A binder for this site on the alkaline shock family protein YloU, from Actinomycetes, has to cover greasy and charged surface at once. Helical isoleucine, leucine, valine and alanine side chains lie among arginines and glutamates, and burying a charge without a partner is costly.

The target sequence, which may be one domain of the protein: MTSAATELAGVTARPEATELPGATTIDERVVRRIAARAATEVAGVEPDVRVRAEVVGTGATLHVRLPVRYPSPVARVTDACRAHLIARTEALTGLTVPRVDIEVSAMVPEPPERRVR

The starting antibody Fv: VH: QVQLKQSGPGLVQPSQSLSITCTVSGFSLSDYEMHWVRQSPGKGLEWLGVILEIDYALYNTPFTSRLSINKDNSKSQVFFKMNSLQSNDTAIYYCAREVLGHGIYFDYWGQGTLVTVSA VL: DILLTQSPVILSVSPGERVSFSCRASQSIYSSLHWYQQRTNGSPRLLIKYANQLESGIPSRFSGSGSGTDFTLSINSVESEDIADYYCQQSYRAPLTFGAGTKLELK

The two are predicted to dock like this:
């Protein structure tokens, strides 16, 4: 039985059978690591980012637990993070990312800084 | 000064393997994504894959089964290995550095390695 | 895969002339389009990033414009050192793809 392999040639593990065109078996761990790193590149995001990814067909949904630096504007940080995560993930994997759900997991205070005053 | 220096040109027999080393200087390899791109008369410039700063590789689909990209951060080296070469794999092979931050474009390129696969 | 179509294949100009290079994407790539110069026997050199952002160290006679599917690279006064092949590259979605190039030559 060879029907499942025809359109997924050259890609690693994939759904069996002749399912929908464009089905992909990109390892969700890869998507998760790409997205987590991308989130840390956004200003106002603290390092302990956690991501869960669900890959269905050619699409990915990201669920992000995002620690944000206090007092950064949360809406601005999360909007920037969503945009960057979508762009980075699509650019590297070729998947579409129709949804990114962001939960702010913490508001991390900025460390004290020396001031001249 | 950023430099990407590739191992020299190669003549490869059909069905054999190609290995190229890209040695970098002027930056830390642990901070940058490194890509491989080839340029051939038939296909022009063609993206082959990337080794991420987290030491994980992604490949363009046609090459997934025969291409391996690895690195050694302590030696500042990226390793490109491609198996089962055929005549249409004759090309100049480049390593290229992805910029930091947003976007995937390449600010520095190696000098290129001409690989000829005999017919 | 996102196809980038560059036109024309060859541009022949005199020094001092303004020249424009076209790159068209098979689908919207927003502004995720970058331009490279490649001189004979050289490696690609980044000129323009994100359609219109000039890379540091690139002469100001180079500029880029466009978004969506239609993009233009311009040189407002061609110099002899600009004789090269010019390529566009998209980074909107993997696999990353390049146009076939436009050759700039002097008359």
């Amino acid at each position: 039985m060879t029907s499942a392999a025809t359109e997924l040639a050259g890609v690693t593990a994939r759904p069996e059978a002749t399912e929908l065109p464009g089905a992909t078996t990109i390892d969700e761990r890869v998507v998760r690591r790409i997205a987590a790193r991308a989130a840390t590149e956004v200003a106002g995001v603290e390092p302990d980012v956690r991501v869960r990814a669900e890959v269905v067909g050619t699409g990915a949904t990201l669920h992000v637990r995002l620690p944000v630096r206090y007092p950064s504007p949360v809406a601005r940080v999360t909007d920037a993070c969503r945009a960057h995560l979508i762009a980075r993930t699509e650019a590297l994997t070729g998947l579409t990312v129709p949804r990114v759900d962001i939960e702010v997991s913490a508001m991390v205070p900025e460390p004290p800084e020396r001031r001249v005053r | 000064q950023v430099q990407l220096k590739q191992s020299g040109p190669g003549l490869v027999q059909p069905s054999q393997s190609l290995s190229i080393t890209c040695t970098v200087s002027g930056f830390s390899l642990s901070d940058y994504e490194m890509h491989w791109v080839r340029q051939s008369p038939g296909k022009g410039l063609e993206w082959l894959g990337v080794i991420l700063e987290i030491d994980y590789a992604l490949y363009n689909t046609p090459f997934t089964s025969r291409l391996s990209i690895n690195k050694d951060n302590s030696k500042s080296q990226v390793f490109f290995k491609m198996n089962s070469l055929q005549s249409n794999d004759t090309a100049i092979y480049y390593c290229a550095r992805e910029v930091l931050g947003h976007g995937i474009y390449f600010d520095y390129w190696g000098q290129g390695t001409l690989v000829t696969v005999s017919a | 895969d996102i196809l980038l179509t560059q036109s024309p294949v060859i541009l022949s100009v005199s020094p001092g002339e303004r020249v424009s290079f076209s790159c068209r994407a098979s689908q919207s790539i927003y502004s995720s389009l970058h331009w490279y110069q490649q001189r004979t026997n050289g490696s690609p050199r980044l000129l323009i990033k994100y359609a219109n952002q000039l890379e540091s160290g690139i002469p100001s006679r180079f500029s880029g414009s466009g978004s969506g599917t239609d993009f233009t690279l311009s040189i407002n006064s061609v110099e002899s050192e600009d004789i090269a092949d010019y390529y566009c590259q998209q980074s909107y979605r993997a696999p990353l793809t390049f146009g076939a190039g436009t050759k700039l030559e002097l008359k």

All structures are models, and every effect on binding described here comes from calculation, with no experiment behind it. Numbering runs sequentially along each chain. Antibody residues are marked VH or VL, and unmarked residues belong to the target.

At the start, CDR-H2 lies against V30, R33, I34, R37 and L92, CDR-H3 meets H84, R88, A91 and L92, and CDR-L3 follows the stretch from E90 to G94. Each variant is built on and compared with the template, the best design so far, and its edits are kept only if it becomes the new template.

VH I54→E puts an acid in CDR-H2 where isoleucine rests against R33. The predicted effect is negative. The variant has no reliable binding pose, so the cause is uncertain, but nonpolar contact may matter more here than a charge complementary to arginine.

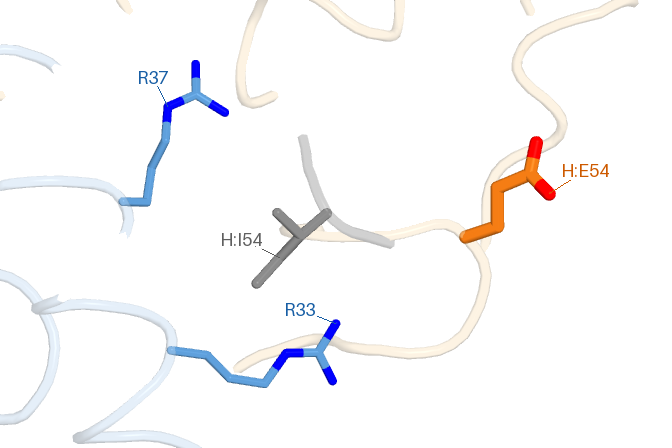
VH I54→E near R33 and R37, with the old side chain gray, the new one orange and target residues blue. Throughout, dashed lines are the polar contacts of just the one model drawn; only those that persist from model to model count as bonds in the text.

VH I54→F replaces the same isoleucine on R33 with an aromatic ring. Computed binding goes up, and this becomes the template. The ring contacts both R33 and I34, while the pose shifts and VH H102 loses its hydrogen bond to H84. A broader nonpolar face probably covers the arginine's stem and the neighboring isoleucine better.

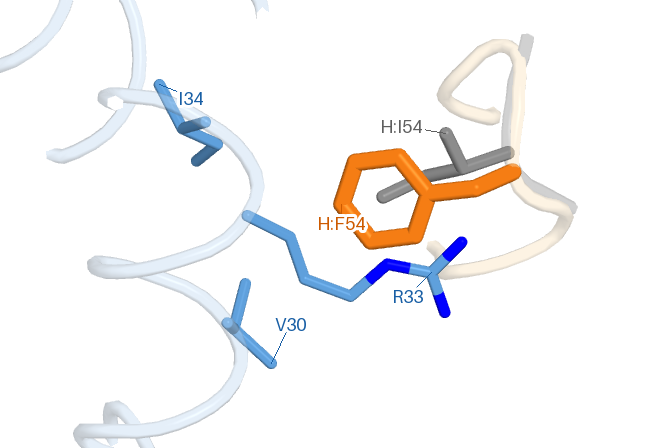
VH I54→F beside V30, R33 and I34.

In CDR-H3, VH L100→D changes a leucine that only grazes R37, E41 and R88. The edit is computed to be strongly unfavorable. No dependable pose emerges. Repulsion from E41 or the cost of stripping water from a carboxylate could contribute, but the leucine's faint contacts do not explain so large a loss.

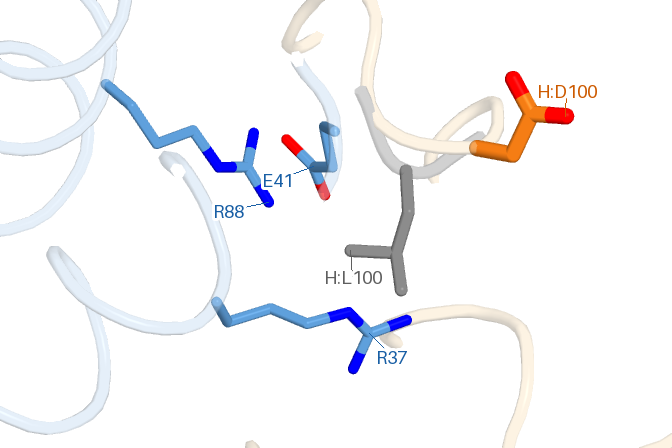
VH L100→D with R37, E41 and R88.

VH Y56→D swaps a CDR-H2 tyrosine lying against E16 and V30 for a short acid. The variant is expected to be a stronger binder and takes over as the template. The aspartate keeps contact with V30 and forms salt bridges with R29 and R33, so it seems well placed to reach the charged tips of these arginines.

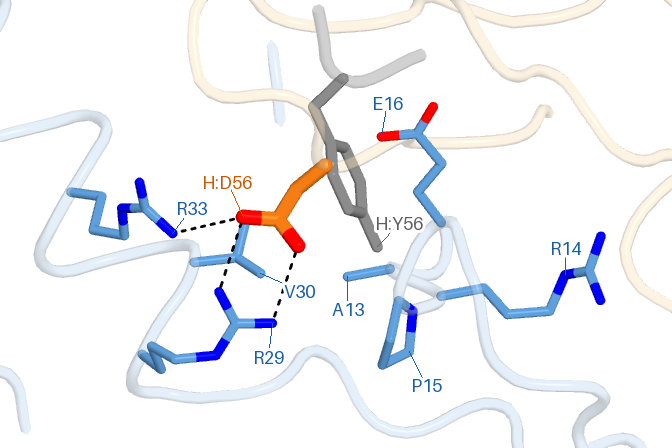
VH Y56→D with R29, V30, R33 and the stretch from A13 to E16.

VH L100→F, VL Y92→G and VL L96→G come together. The VH leucine skims R37, E41 and R88, while in CDR-L3 the tyrosine brushes E90 and A91 and the leucine brushes A91. Computed binding goes down sharply. None of the new residues makes firm contact, although VH D31 and VH E33 gain polar links to R37, and VL R93 to G94. The glycines may loosen CDR-L3, but the edits cannot be judged separately.

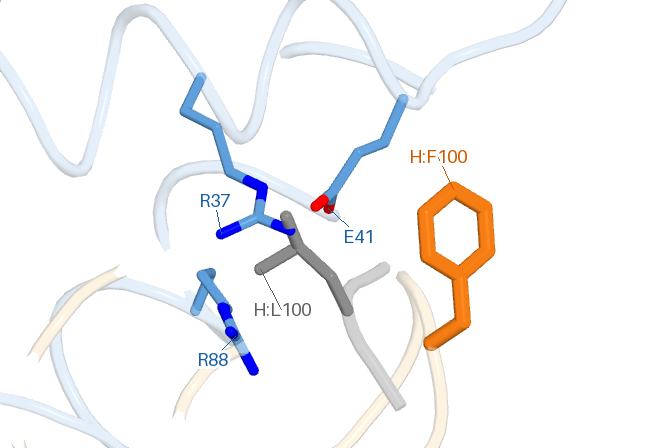
VH L100→F with R37, E41 and R88.

VH Y59→V alters a CDR-H2 residue that touches R14 and shares a backbone hydrogen bond with T12. The predicted effect is negligible. The pose shifts and valine holds no lasting contact, which suggests that these links near the target's N terminus add little.

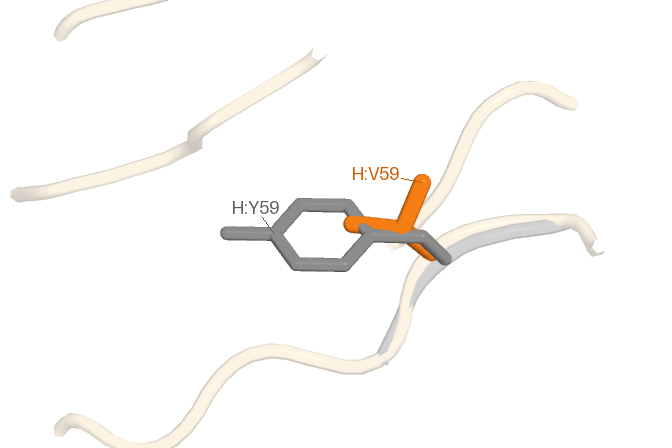
VH Y59→V, with no target residue close enough to draw.

The next variant combines VH D55→K, VH Y59→W and VH I104→D. The aspartate has no persistent partner, the tyrosine meets T12 and R14, and the CDR-H3 isoleucine sits on A91 and L92. The result is expected to be a much weaker binder. Its pose is unresolved. A charge on the nonpolar A91 and L92 surface is a plausible cause, though the other edits may share the blame.

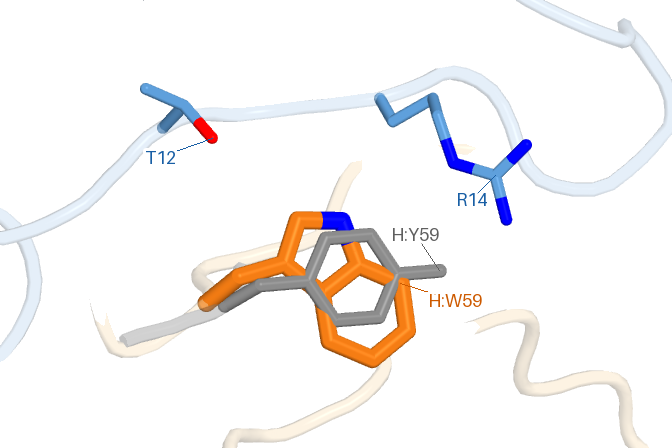
VH Y59→W with T12 and R14.

VH G101→P, VL S91→I and VL A94→P are made at once. The glycine lightly touches E41 and H84, and the serine A91. The alanine nestles against V11, L92 and T93, with backbone hydrogen bonds to E90 and A91. The predicted effect is strongly negative, and no convincing pose is found. Proline restricts loop shape and lacks a backbone NH, so it could disrupt the pairing at VL position 94, but no single edit is isolated.

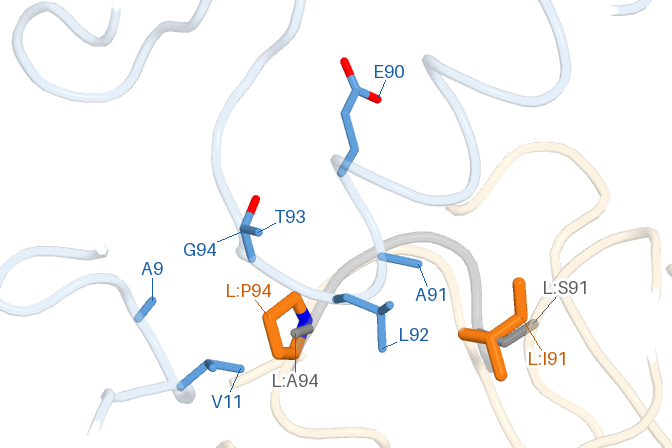
VL A94→P and VL S91→I with V11 and the stretch from E90 to G94.

VH E53→Y, VH L100→Y and VL P95→I replace a glutamate now only grazing R37, the leucine near R37, E41 and R88, and a proline resting on G10. The combination is computed to be unfavorable. VH Y53 lies against R37 and VH D31 gains a hydrogen bond to it, but VH Y100 hardly reaches it and VL I95 has no stable contact. The loss of the VH D56 salt bridge to R33 and of VL A94's contact with L92 may outweigh the gains.

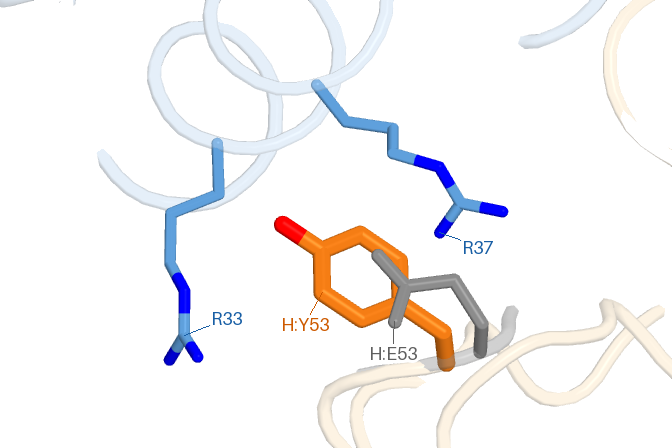
VH E53→Y with R33 and R37.

VH L58→G, VH I104→G and VL R93→S shorten side chains across the interface. The leucine covers A13 and L92, the isoleucine covers A91 and L92, and the arginine pairs with E90 while touching G94. Computed binding goes down steeply. No trustworthy pose remains, probably because nonpolar cover and a salt bridge vanish together.

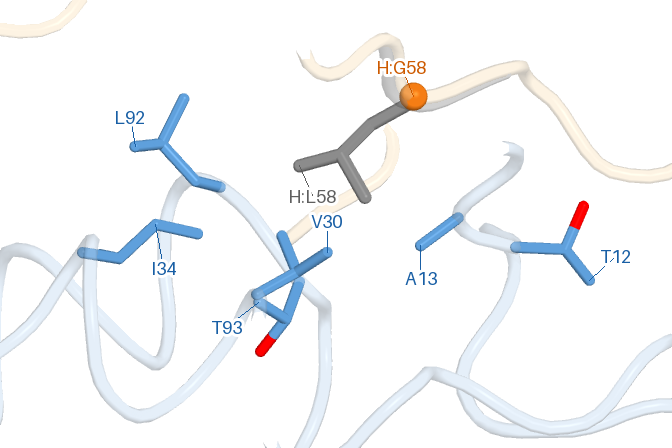
VH L58→G with A13, V30, I34 and L92.

VL A94→F enlarges the alanine that sits against V11, L92 and T93 and bonds through its backbone to E90 and A91. This is expected to be a far weaker binder. The model cannot place it with confidence. Where two backbones approach so closely, there is probably no room for a ring.

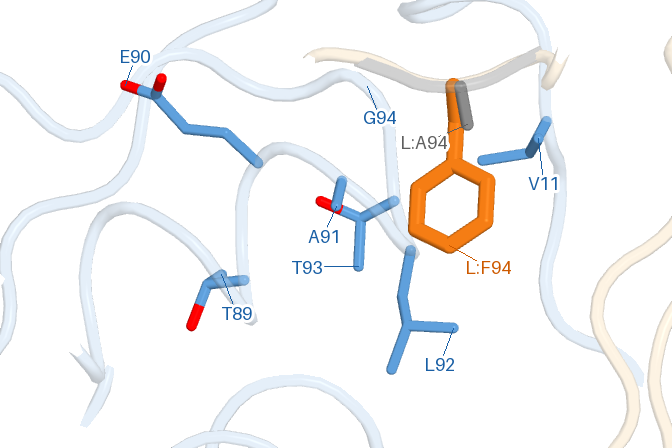
VL A94→F with V11 and the stretch from T89 to G94.

VH G103→T adds a side chain to a CDR-H3 glycine in marginal contact with R88. Computed binding stays about level. The threonine finds no steady partner and appears simply to be tolerated.

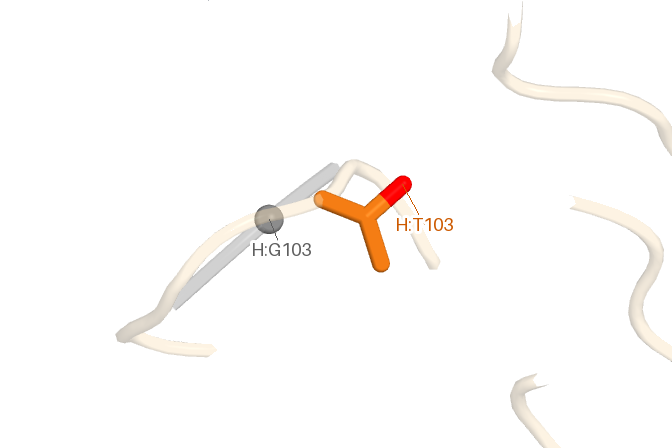
VH G103→T, with no target residue within drawing range.

VH E33→N, VL N52→S and VL A94→G arrive together. The CDR-H1 glutamate forms a salt bridge with R88, the CDR-L2 asparagine has no regular contact, and the alanine lies against V11, L92 and T93 while pairing with the E90 and A91 backbone. The predicted effect is positive, and all three edits enter the template. VH N33 only brushes R88, but the VH G103 backbone gains a hydrogen bond to that arginine, and VL S52 stays out of contact. VL G94 keeps the backbone pairing without the alanine's packing. A small residue may ease that approach, although the gain cannot be assigned to one edit.

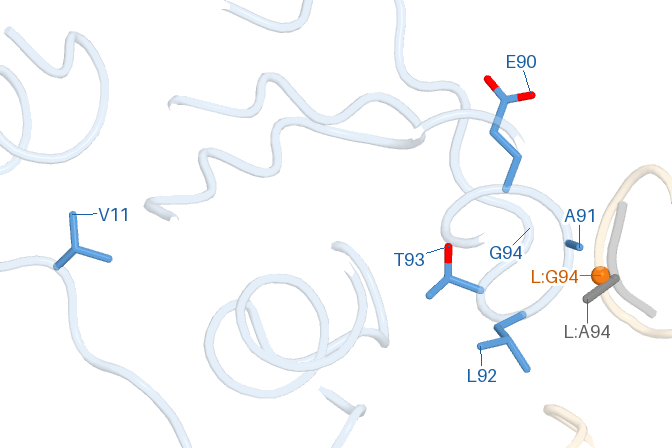
VL A94→G with V11 and the stretch from E90 to G94.

VH L52→I moves the branch point of a CDR-H2 side chain spanning I34 and L92. The edit is computed to be unfavorable. Isoleucine keeps I34 but misses L92, VH F54 loses I34 and its backbone hydrogen bond to R33, and VH E53 no longer packs against R37. New contacts from VH D31 to R37, and from VH E53 and VH D56 to R33, apparently fail to compensate. Leucine's shape seems to suit this spot better.

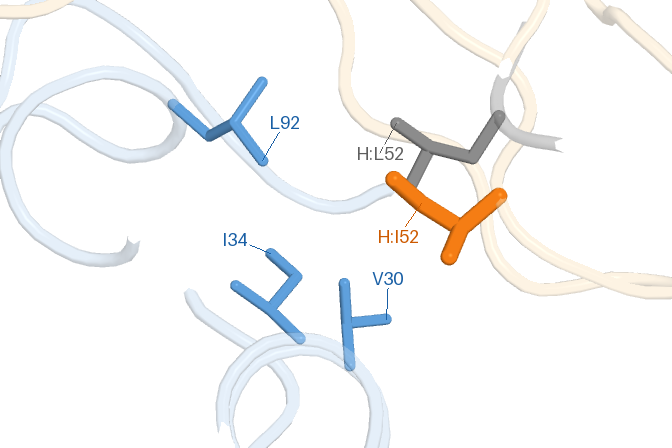
VH L52→I with V30, I34 and L92.

VL Y30→G removes a CDR-L1 ring that has no consistent contact with the target. The predicted effect is neutral. Glycine makes none either, as fits a position outside the interface.

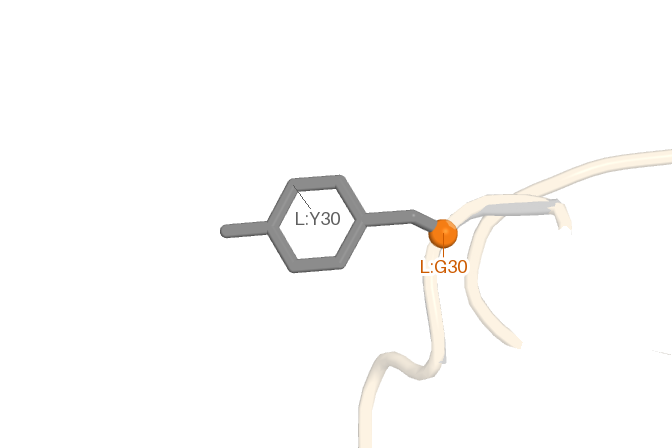
VL Y30→G, with no target residue near enough to show.

VH L100→K puts a positive charge on a position that, in this template, no longer holds any contact. Computed binding hardly moves. Lysine is also unengaged, and its long side chain may keep the charge in water more easily than the earlier aspartate could.

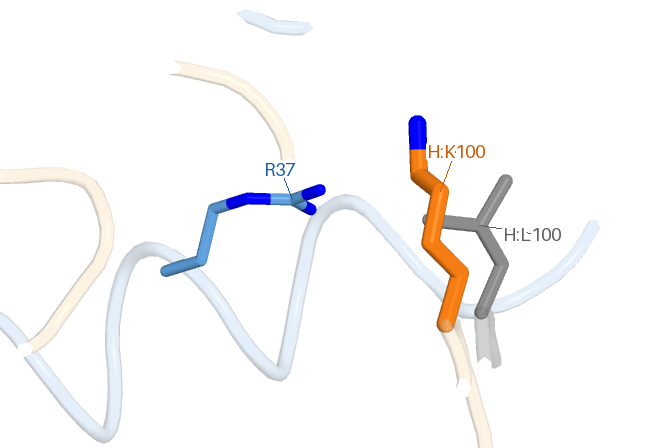
VH L100→K with R37.

VH E53→D, VH I104→V and VL S91→D change the glutamate that lies along R37 and pairs with it, the isoleucine on A91 and L92, and the serine skimming A91. The variant is expected to bind about as well as the template. VH D53 keeps the salt bridge, VH V104 retains only L92, and VL D91 remains at the fringe of A91, while VH L52 loses L92. Keeping the acidic and nonpolar character of the VH positions may be enough, though opposing effects could also cancel.

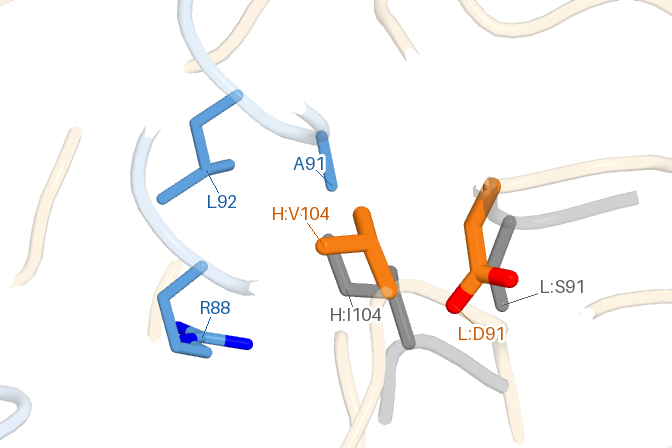
VH I104→V and VL S91→D with R88, A91 and L92.

The best design carries VH E33→N, VH I54→F, VH Y56→D, VL N52→S and VL A94→G. It has a confidently modelled interface and is expected to be a much stronger binder than the starting Fv.

Its sequence: VH: QVQLKQSGPGLVQPSQSLSITCTVSGFSLSDYNMHWVRQSPGKGLEWLGVILEFDDALYNTPFTSRLSINKDNSKSQVFFKMNSLQSNDTAIYYCAREVLGHGIYFDYWGQGTLVTVSA VL: DILLTQSPVILSVSPGERVSFSCRASQSIYSSLHWYQQRTNGSPRLLIKYASQLESGIPSRFSGSGSGTDFTLSINSVESEDIADYYCQQSYRGPLTFGAGTKLELK

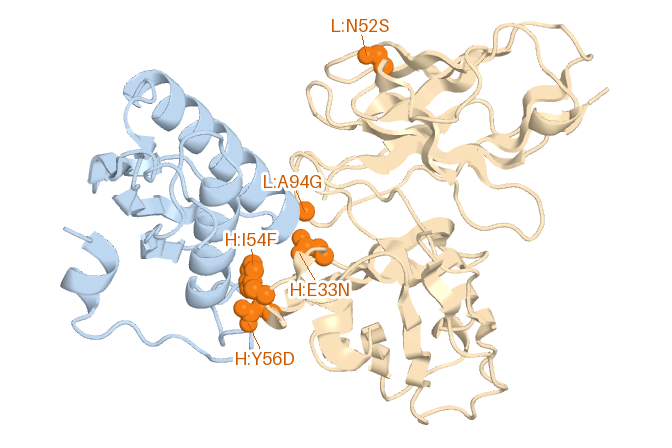
The final complex, with the target pale blue, the binder pale orange and side chains that differ from the start as orange spheres.

For this target, the predictions favor a nonpolar center with charged partners around it. VH L52, VH L58 and VH I104 cover L92, with the first also reaching I34 and the last A91, and an aromatic ring at VH position 54 lies over R33 and I34. Acids belong where they meet arginine tips: VH D56 with R29 and R33, VH E53 with R37, and VH E98 with R88. VH H102 hydrogen-bonds to H84, and VL R93 pairs with E90. VL position 94 is best kept small, so that its backbone can meet E90 and A91.

The predictions argue against bulk at VL position 94, isoleucine at VH position 52, and glutamate at VH position 54 or aspartate at VH position 100, even with arginines nearby. On the less direct evidence of combined edits, they also discourage new prolines or wholesale side-chain removal in the contacting loops, and any charge or gap in the cover over A91 and L92.